A nanobody against dihydrodipicolinate reductase

The binder covers a patch of dihydrodipicolinate reductase from Alphaproteobacteria where strands present aromatic rings and a methionine, bordered by loops bearing small polar residues, a tyrosine and a glutamate. All structures and binding outcomes here are computed, not measured.

Target sequence: MHLRLTAAALLFALPAFAQDLATGEAITAAISGNTVQGSMVASGAYTEFYAEDGTIKGDGYTGTWKVEGDTMCFDYGEGANCWGVRINGDQVAWIKDGAEDGTGTLVKGNPNNF

Starting nanobody (VHH): EVQLVESGGGLVQPGGSLTLSCAASGFTFKITYEAWYRQAPGKKRELVAGVNSDGTTIYMDSVKGRFTISRDNAKNSVYLQMNSLRAEDTAVYYCAALVVIAPFYAKYYWGQGTLVTVSS

A model of the two together, with the target as the first chain:
């Protein structure tokens, strides 16, 4: 008799390497207590330590950071600005409005003693 | 605190010349864009000329060929050379700069203004 086979095989078994933005949980795990050293398109080279208490420590300046939803927000005393984050190993990219505004390399801890 | 200080304004005859200067201080990172604006009595503030860090310039149509903006990054200064001045150029001229104050934040800063009067 006729048996209809429904093939619902693995259509969603996409490569794990999709360039999706990180979840807020992934951002926290990568960033909290760690340093990013990189470059922003608009501002150039930077190195920042993101303390677990929400403090940003840089060379001669401070700010605050937090995760809101699936974004990382930075506030240096003039209000928060937020980016999506793409994470691939130790590489991060800062994404806003579909554009990559900057990049960085994750470094464990606070090696610059900021 | 970031400060922008204009100088070089004054009274000048039609057809004359002036050079405006703007010195920037108190910033931690860098300046990415510098501009001159002007505001005549009863009018809106308008962009006169701007210059990016790569040297790209823009001018309002009425000043093209008469005014030249330039920047000296070593002196943290921007200049406006104004030639062939006309009565309609009479205004308070303001220096403006887009200053990077942190890696993820830039802010516009404004000077106090310098008066340029073009009159016989």
């Amino acid at each position: 008799m006729h048996l209809r086979l429904t093939a619902a095989a693995l259509l969603f078994a996409l490569p794990a390497f999709a360039q999706d933005l990180a979840t807020g949980e992934a951002i926290t795990a990568a960033i909290s207590g760690n340093t990013v050293q990189g470059s922003m398109v608009a501002s150039g080279a930077y190195t920042e330590f993101y303390a677990e208490d929400g403090t940003i420590k840089g060379d001669g300046y401070t700010g605050t950071w937090k995760v809101e939803g699936d974004t990382m927000c930075f506030d240096y005393g003039e209000g928060a600005n937020c980016w999506g984050v793409r994470i691939n190993g130790d590489q991060v990219a800062w994404i806003k409005d579909g554009a990559e505004d900057g990049t960085g390399t994750l470094v464990k801890g606070n090696p610059n003693n900021f | 605190e970031v400060q922008l200080v204009e100088s070089g304004g004054g009274l000048v005859q039609p057809g004359g010349s002036l050079t405006l200067s703007c010195a920037a201080s108190g910033f931690t990172f860098k300046i990415t864009y510098e501009a001159w604006y002007r505001q005549a009595p009863g009018k809106k503030r308008e962009l006169v000329a701007g210059v990016n860090s790569d040297g790209t310039t823009i001018y309002m149509d009425s000043v093209k060929g008469r005014f030249t903006i330039s920047r000296d990054n070593a002196k943290n200064s921007v200049y406006l050379q104004m030639n062939s001045l006309r009565a309609e150029d009479t205004a308070v001229y303001y220096c403006a700069a887009l200053v990077v104050i942190a890696p993820f934040y830039a802010k516009y800063y404004w000077g106090q203004g310098t008066l340029v009067t073009v009159s016989s």

Numbering is sequential along each chain and follows no antibody scheme. At the start, CDR3 supplies most of the interface. Binder Phe104 lies among target Met40, Tyr46, Glu48, Phe74, Tyr76, Trp83 and Trp94. Beside it, binder Pro103 rests against target Tyr46, Glu48 and Tyr61 and makes a backbone hydrogen bond to Ser43. Each candidate is built on the template, the best design so far, and all changes are in the binder.

Candidate 1 combines F104Y and K107S, and the predicted verdict on binding is strongly unfavorable. The model cannot place this binder reliably, so its contacts are unknown. Tyrosine adds a hydroxyl to a ring in largely hydrophobic surroundings, while serine gives up the salt bridge from binder Lys107 to target Glu78. Either could be costly, and neither is kept.

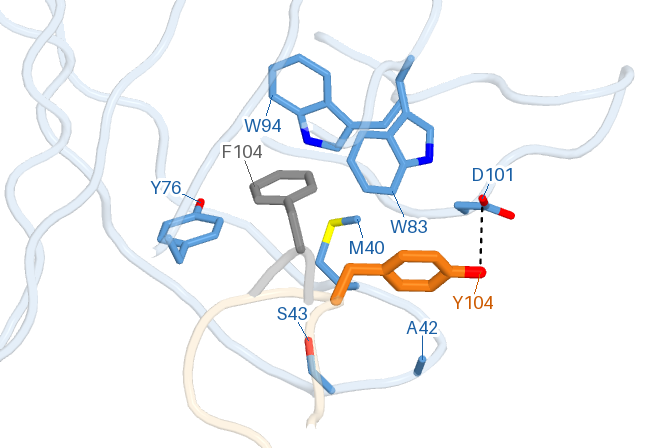
F104Y, with the old side chain gray, the new one orange and target residues blue, including Met40, Tyr76, Trp83 and Trp94. Only one of the repeated predictions is pictured each time, with dashes for its possible hydrogen bonds; the text follows the consensus of the predictions, so the two can differ.

In the presence of F104I, candidate 2, predicted binding appears enhanced. Ile104 meets the same target residues as the phenylalanine, suggesting that a compact, branched aliphatic group fits this aromatic pocket better than another ring. Nearby, binder Ile101 gains contact with target Glu78, binder Lys107 hydrogen-bonds to that residue's backbone, and binder Tyr105 trades Glu78 for target Trp83. Binder Lys30 and Pro103 lose their packing against target Ser43 and Glu48, respectively. This becomes the template.

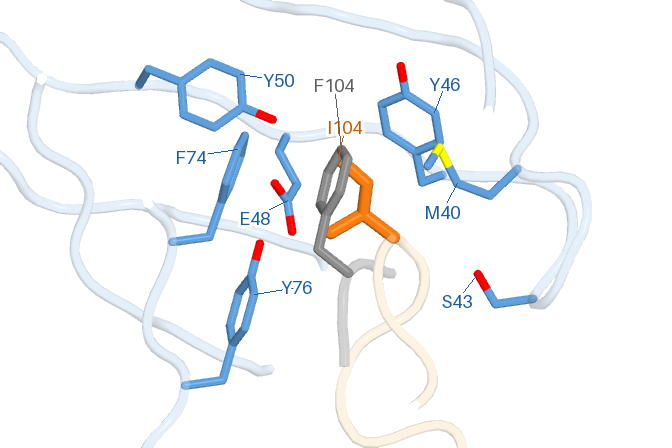
F104I among target Met40, Tyr46, Glu48, Phe74 and Tyr76.

With N52D and I58E in place, candidate 3 plausibly binds better, according to the model. Both changes add negative charge to CDR2, but neither position holds a lasting contact with the target before or after. The contacts do not explain the gain. Both changes pass into the template.

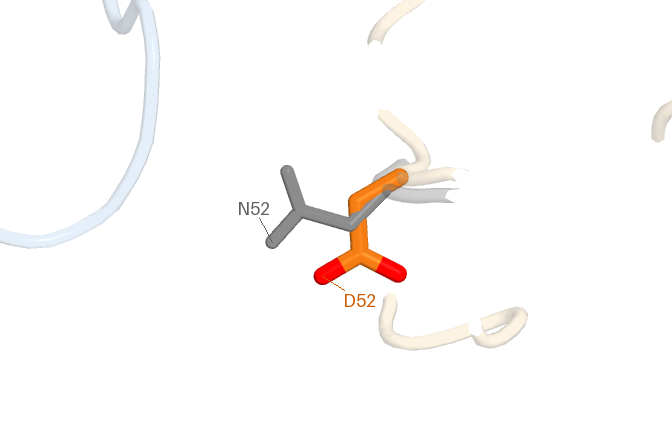
N52D, with no target residue near enough to be drawn.

Y33E, A102G, I104F and Y108E are expected to make candidate 4 a much looser binder than the template. The binder shifts on the target. Its Tyr108 had touched target Met1 and hydrogen-bonded to the His2 backbone, and its Tyr33 had grazed His2; neither glutamate finds a steady partner. Binder Gly102 loses the alanine's contact with target Tyr61 and only brushes Tyr76, while the restored Phe104 misses target Tyr46 and Glu48. Binder Pro103 gains target Tyr76, but the hydrogen bond from binder Lys107 disappears. The losses are too scattered to assign to one change, and the template stands.

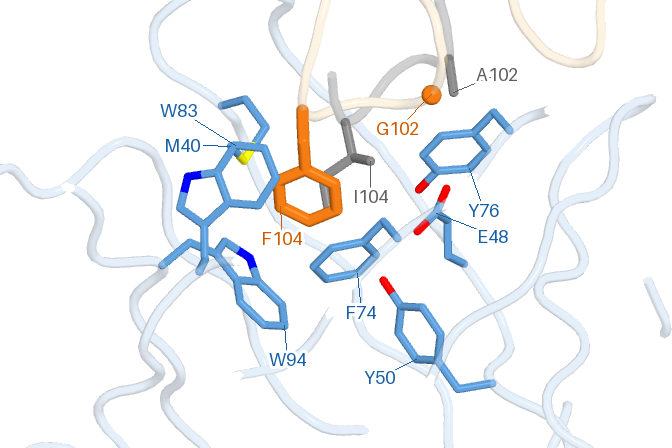
I104F and A102G with target Met40, Glu48, Phe74, Tyr76, Trp83 and Trp94.

For I104L, candidate 5, the computed verdict is strongly unfavorable. No dependable arrangement of the complex emerges. Leucine matches isoleucine in size and hydrophobicity but branches one carbon farther from the backbone, so the pocket around target Met40, Phe74 and Trp94 seems sensitive to shape. Binder Ile104 stays.

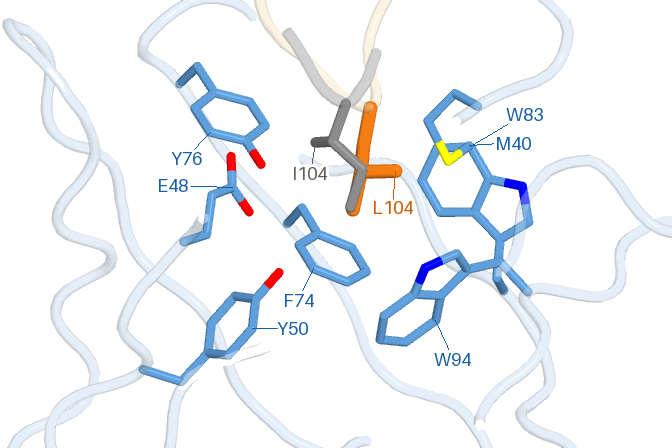
I104L among target Met40, Phe74, Tyr76, Trp83 and Trp94.

With K107R present in candidate 6, modelled binding appears greatly diminished. The template's Lys107 donates a hydrogen bond to the backbone of target Glu78. Arginine retains the charge, yet the binder's position becomes uncertain. Its broader guanidinium group may not suit the loop as arranged in this template, which is retained.

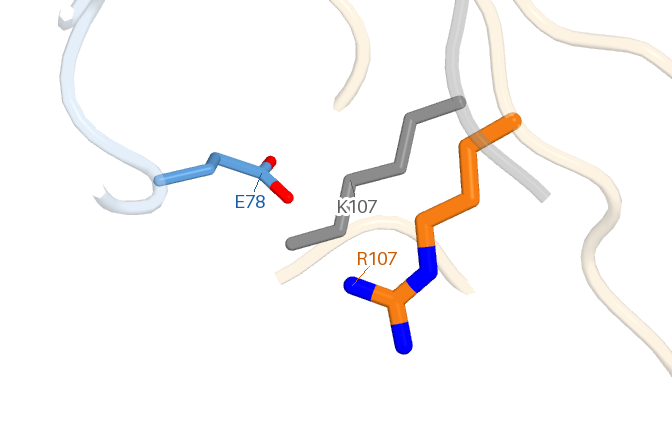
K107R beside target Glu78.

Carrying T32E, Y33L and Y108N, candidate 7 is predicted to bind far worse. In the template, binder Thr32 and Tyr33 lightly touch target Ala42 and His2, respectively, and binder Tyr108 engages target Met1 and His2. The candidate has no trustworthy placement to compare. Removing the aromatic rings or putting a charge beside the target alanine could each contribute. All three changes are dropped.

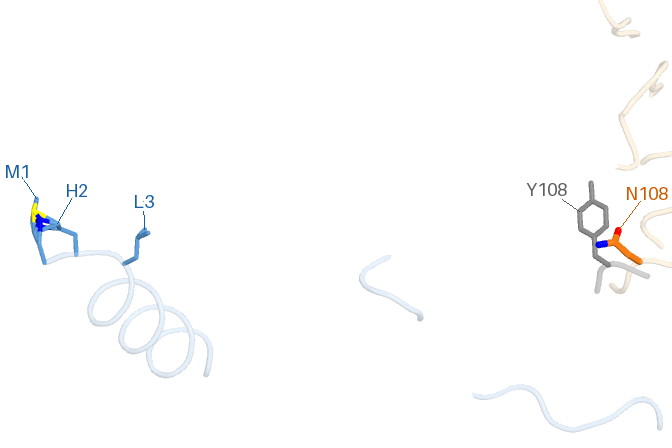
Y108N near target Met1, His2 and Leu3.

A102F likely makes candidate 8 a much looser binder, as modelled. The small Ala102 of the binder nestles against target Tyr61 and Tyr76. With phenylalanine there, the model finds no clear way to seat the binder, perhaps because the space between those tyrosines cannot take a ring. The template keeps alanine.

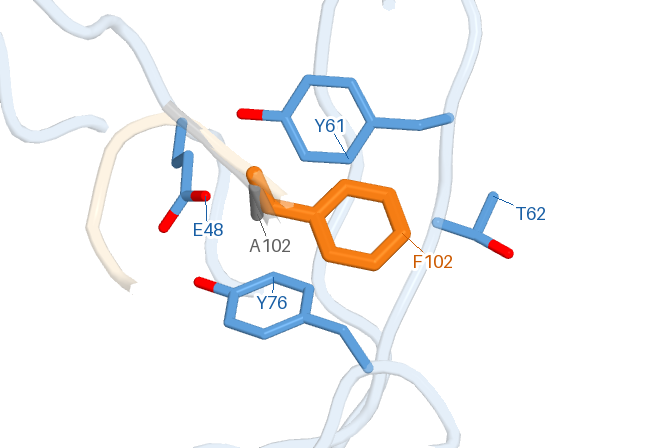
A102F with target Glu48, Tyr61, Thr62 and Tyr76.

Looking at Y33D, candidate 9, the predicted verdict is strongly unfavorable. Binder Tyr33 in CDR1 makes only glancing contact with target His2, yet replacing it leaves the complex poorly defined. So slight a contact does not account for the loss, though an indirect effect on the binder's loops is possible. The template is unchanged.

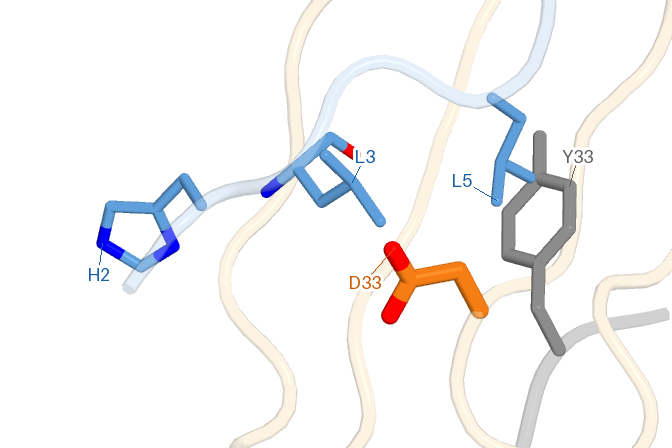
Y33D near target His2, Leu3 and Leu5.

In the presence of I104V, candidate 10, computed binding appears sharply diminished. Valine keeps isoleucine's branch point but is a carbon shorter, and may underfill the pocket lined by target Phe74, Trp83 and Trp94. That remains an inference, since the new contacts cannot be read reliably. Together with the leucine result, it suggests that both reach and branching matter, and binder Ile104 is kept.

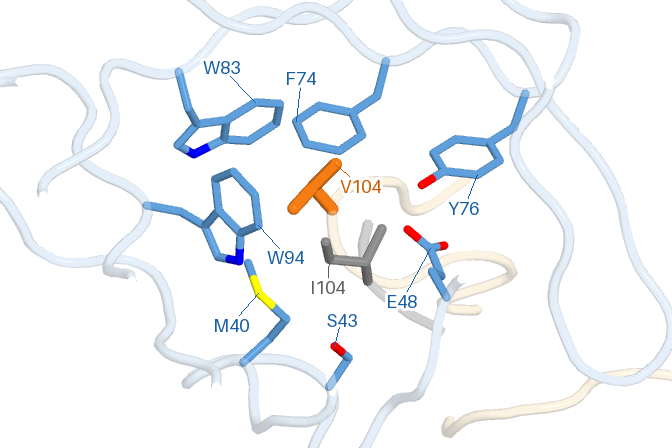
I104V among target Met40, Phe74, Tyr76, Trp83 and Trp94.

With Y105E in place, candidate 11 is expected to bind far worse. Binder Tyr105 lies against target Tyr76, Asn81 and Trp83. Glutamate keeps only Asn81, to which it adds a hydrogen bond, and neighboring binder Ile104 loses target Trp83. The new bond apparently cannot repay the lost packing at the pocket's rim. The change is discarded.

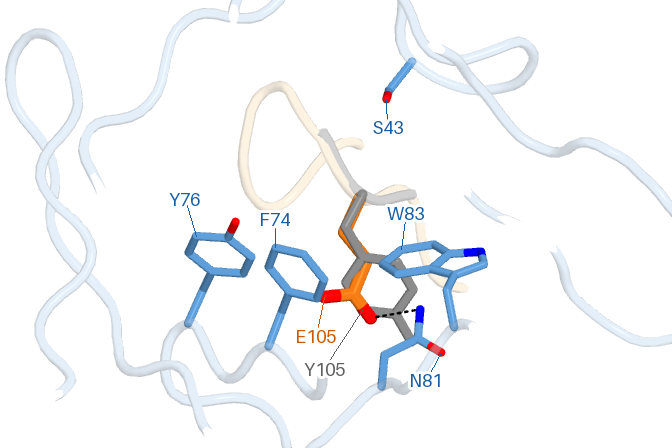
Y105E beside target Phe74, Tyr76, Asn81 and Trp83.

T32L, A102G, Y105D and K107R are predicted to make candidate 12 a tighter binder than the template. The binder settles into a shifted position. Its Leu32 rests on target Ala42, which threonine only skimmed, while its Gly102 gives up target Tyr61 and scarcely reaches Tyr76. Binder Asp105 hydrogen-bonds to target Asn81 and, unlike the earlier glutamate, also stays against Tyr76 and Trp83. Binder Arg107 lies along target Glu78 and hydrogen-bonds to the backbone of both Glu78 and Gly79, a role suited to its several donor groups.

Elsewhere, binder Lys30 gains a hydrogen bond to the backbone of target Ser43, and binder Pro103 picks up target Glu48 and Tyr76 as binder Ile104 lets go of Glu48. Since K107R alone was strongly unfavorable, the changes seem to depend on one another, perhaps with glycine allowing the loop to rearrange. All four enter the template.

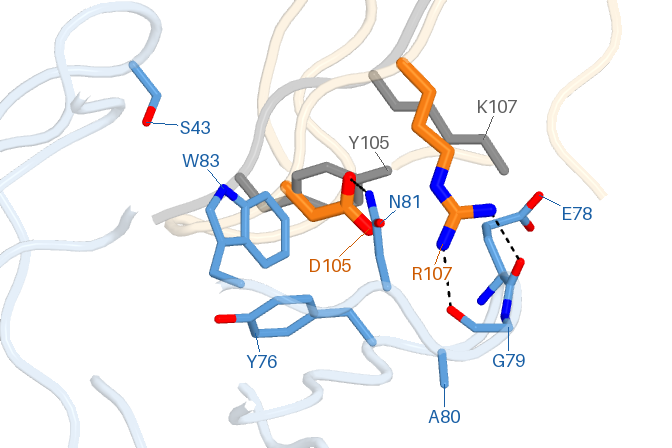
Y105D and K107R with target Tyr76, Glu78, Gly79, Asn81 and Trp83.

For D105Y, candidate 13, the modelled verdict is strongly unfavorable. Restoring tyrosine removes the carboxylate that hydrogen-bonds to target Asn81, and the binder no longer takes a well-defined position. Tyrosine served in earlier templates, so the shifted interface appears to need the short aspartate in a way the earlier one did not. Binder Asp105 remains.

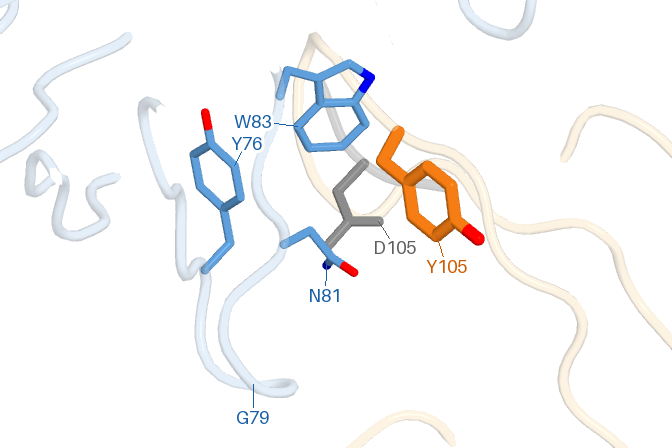
D105Y beside target Tyr76, Gly79, Asn81 and Trp83.

In the presence of F29L, G102S, R107A and Y109F, candidate 14, predicted binding appears greatly diminished. Alanine cannot make the side-chain hydrogen bonds of binder Arg107, and phenylalanine lacks the hydroxyl of binder Tyr109, which bonds to target Glu78. The changes also remove the binder's Phe29 ring from target Tyr61 and add a side chain near target Tyr76. A weaker hold on the Glu78 loop is plausible, but the geometry is unresolved and no change is isolated. The template stands.

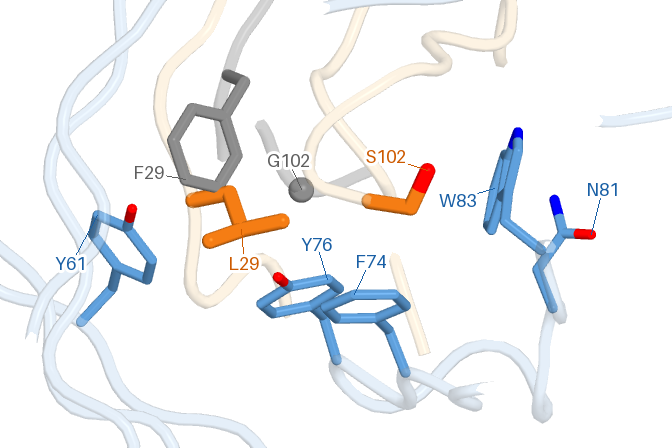
G102S and F29L with target Tyr61, Phe74, Tyr76, Asn81 and Trp83.

With L32V, G102L and I104T in place, candidate 15 is computed to bind far worse. The model offers no credible placement. Threonine brings a shorter, polar side chain to the hydrophobic pocket, leucine adds bulk near target Tyr76, and valine has less reach toward target Ala42. The first two echo I104V and A102F, although their shares of this loss are unknown. None is carried forward.

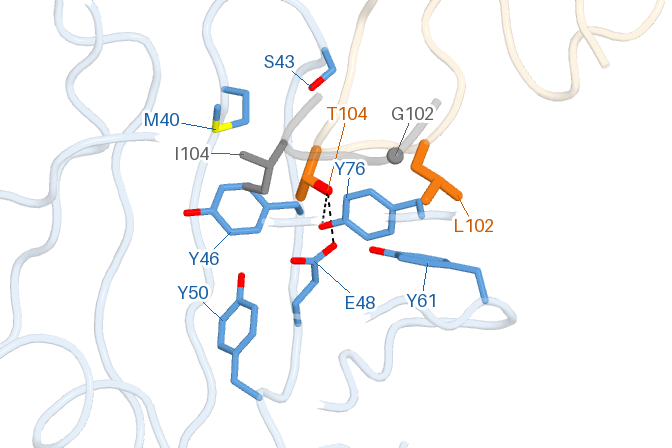
I104T and G102L with target Met40, Tyr46, Glu48, Tyr61 and Tyr76.

K30R, Y33D and I101L are expected to make candidate 16 a tighter binder than the template. Binder Arg30 preserves the hydrogen bond to the backbone of target Ser43, and binder Leu101 preserves the contact with target Glu78. Binder position 33 has no persistent partner before or after, which may be why the aspartate that hurt candidate 9 is now tolerated. The framework's Val2 gains packing against target Glu78, but the contacts do not reveal which change helps. All three are kept.

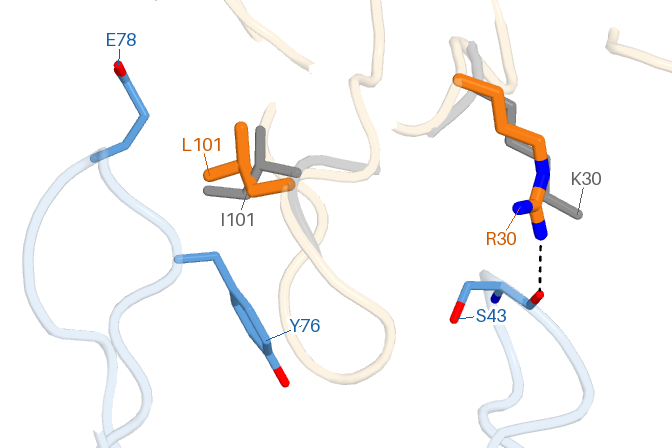
I101L and K30R with target Ser43, Tyr76 and Glu78.

Candidate 16 is the best design overall, with a confidently modelled interface and far better predicted binding than the start. It carries K30R, T32L, Y33D, N52D, I58E, I101L, A102G, F104I, Y105D and K107R.

Final sequence: EVQLVESGGGLVQPGGSLTLSCAASGFTFRILDEAWYRQAPGKKRELVAGVDSDGTTEYMDSVKGRFTISRDNAKNSVYLQMNSLRAEDTAVYYCAALVVLGPIDARYYWGQGTLVTVSS

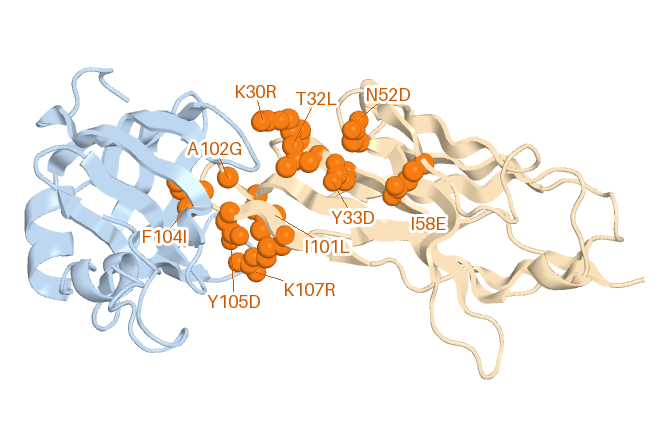
The whole final complex, with the target pale blue, the binder pale orange and side chains that differ from the start as orange spheres.

The predictions favor a binder that anchors CDR3 in the pocket formed by target Met40, Tyr46, Phe74, Tyr76, Trp83 and Trp94. Isoleucine is the preferred anchor among those tried at binder position 104, with phenylalanine a workable second. Binder Pro103 covers the adjoining tyrosines and bonds through its backbone to target Ser43, while binder position 102 does best as alanine or glycine.

Around the pocket, the predictions favor binder Asp105 against target Asn81 and binder Arg107 against the backbone of target Glu78 and Gly79, adopted together with binder Leu32 and Gly102. Binder Val2, Leu101 and Tyr109 also gather around target Glu78. In CDR1, aromatic Phe29, hydrogen-bonding Arg30 and aliphatic Leu32 meet target Tyr61, Ser43 and Ala42, respectively. The acidic pair in CDR2 is favored for reasons the contacts leave open.

The predictions argue against leucine or valine at binder position 104, probably against hydroxyl groups there, and against bulk at 102. They also caution against moving a choice at binder positions 33, 105 or 107 between designs without its companions, since the same side chain can be tolerated in one setting and costly in another.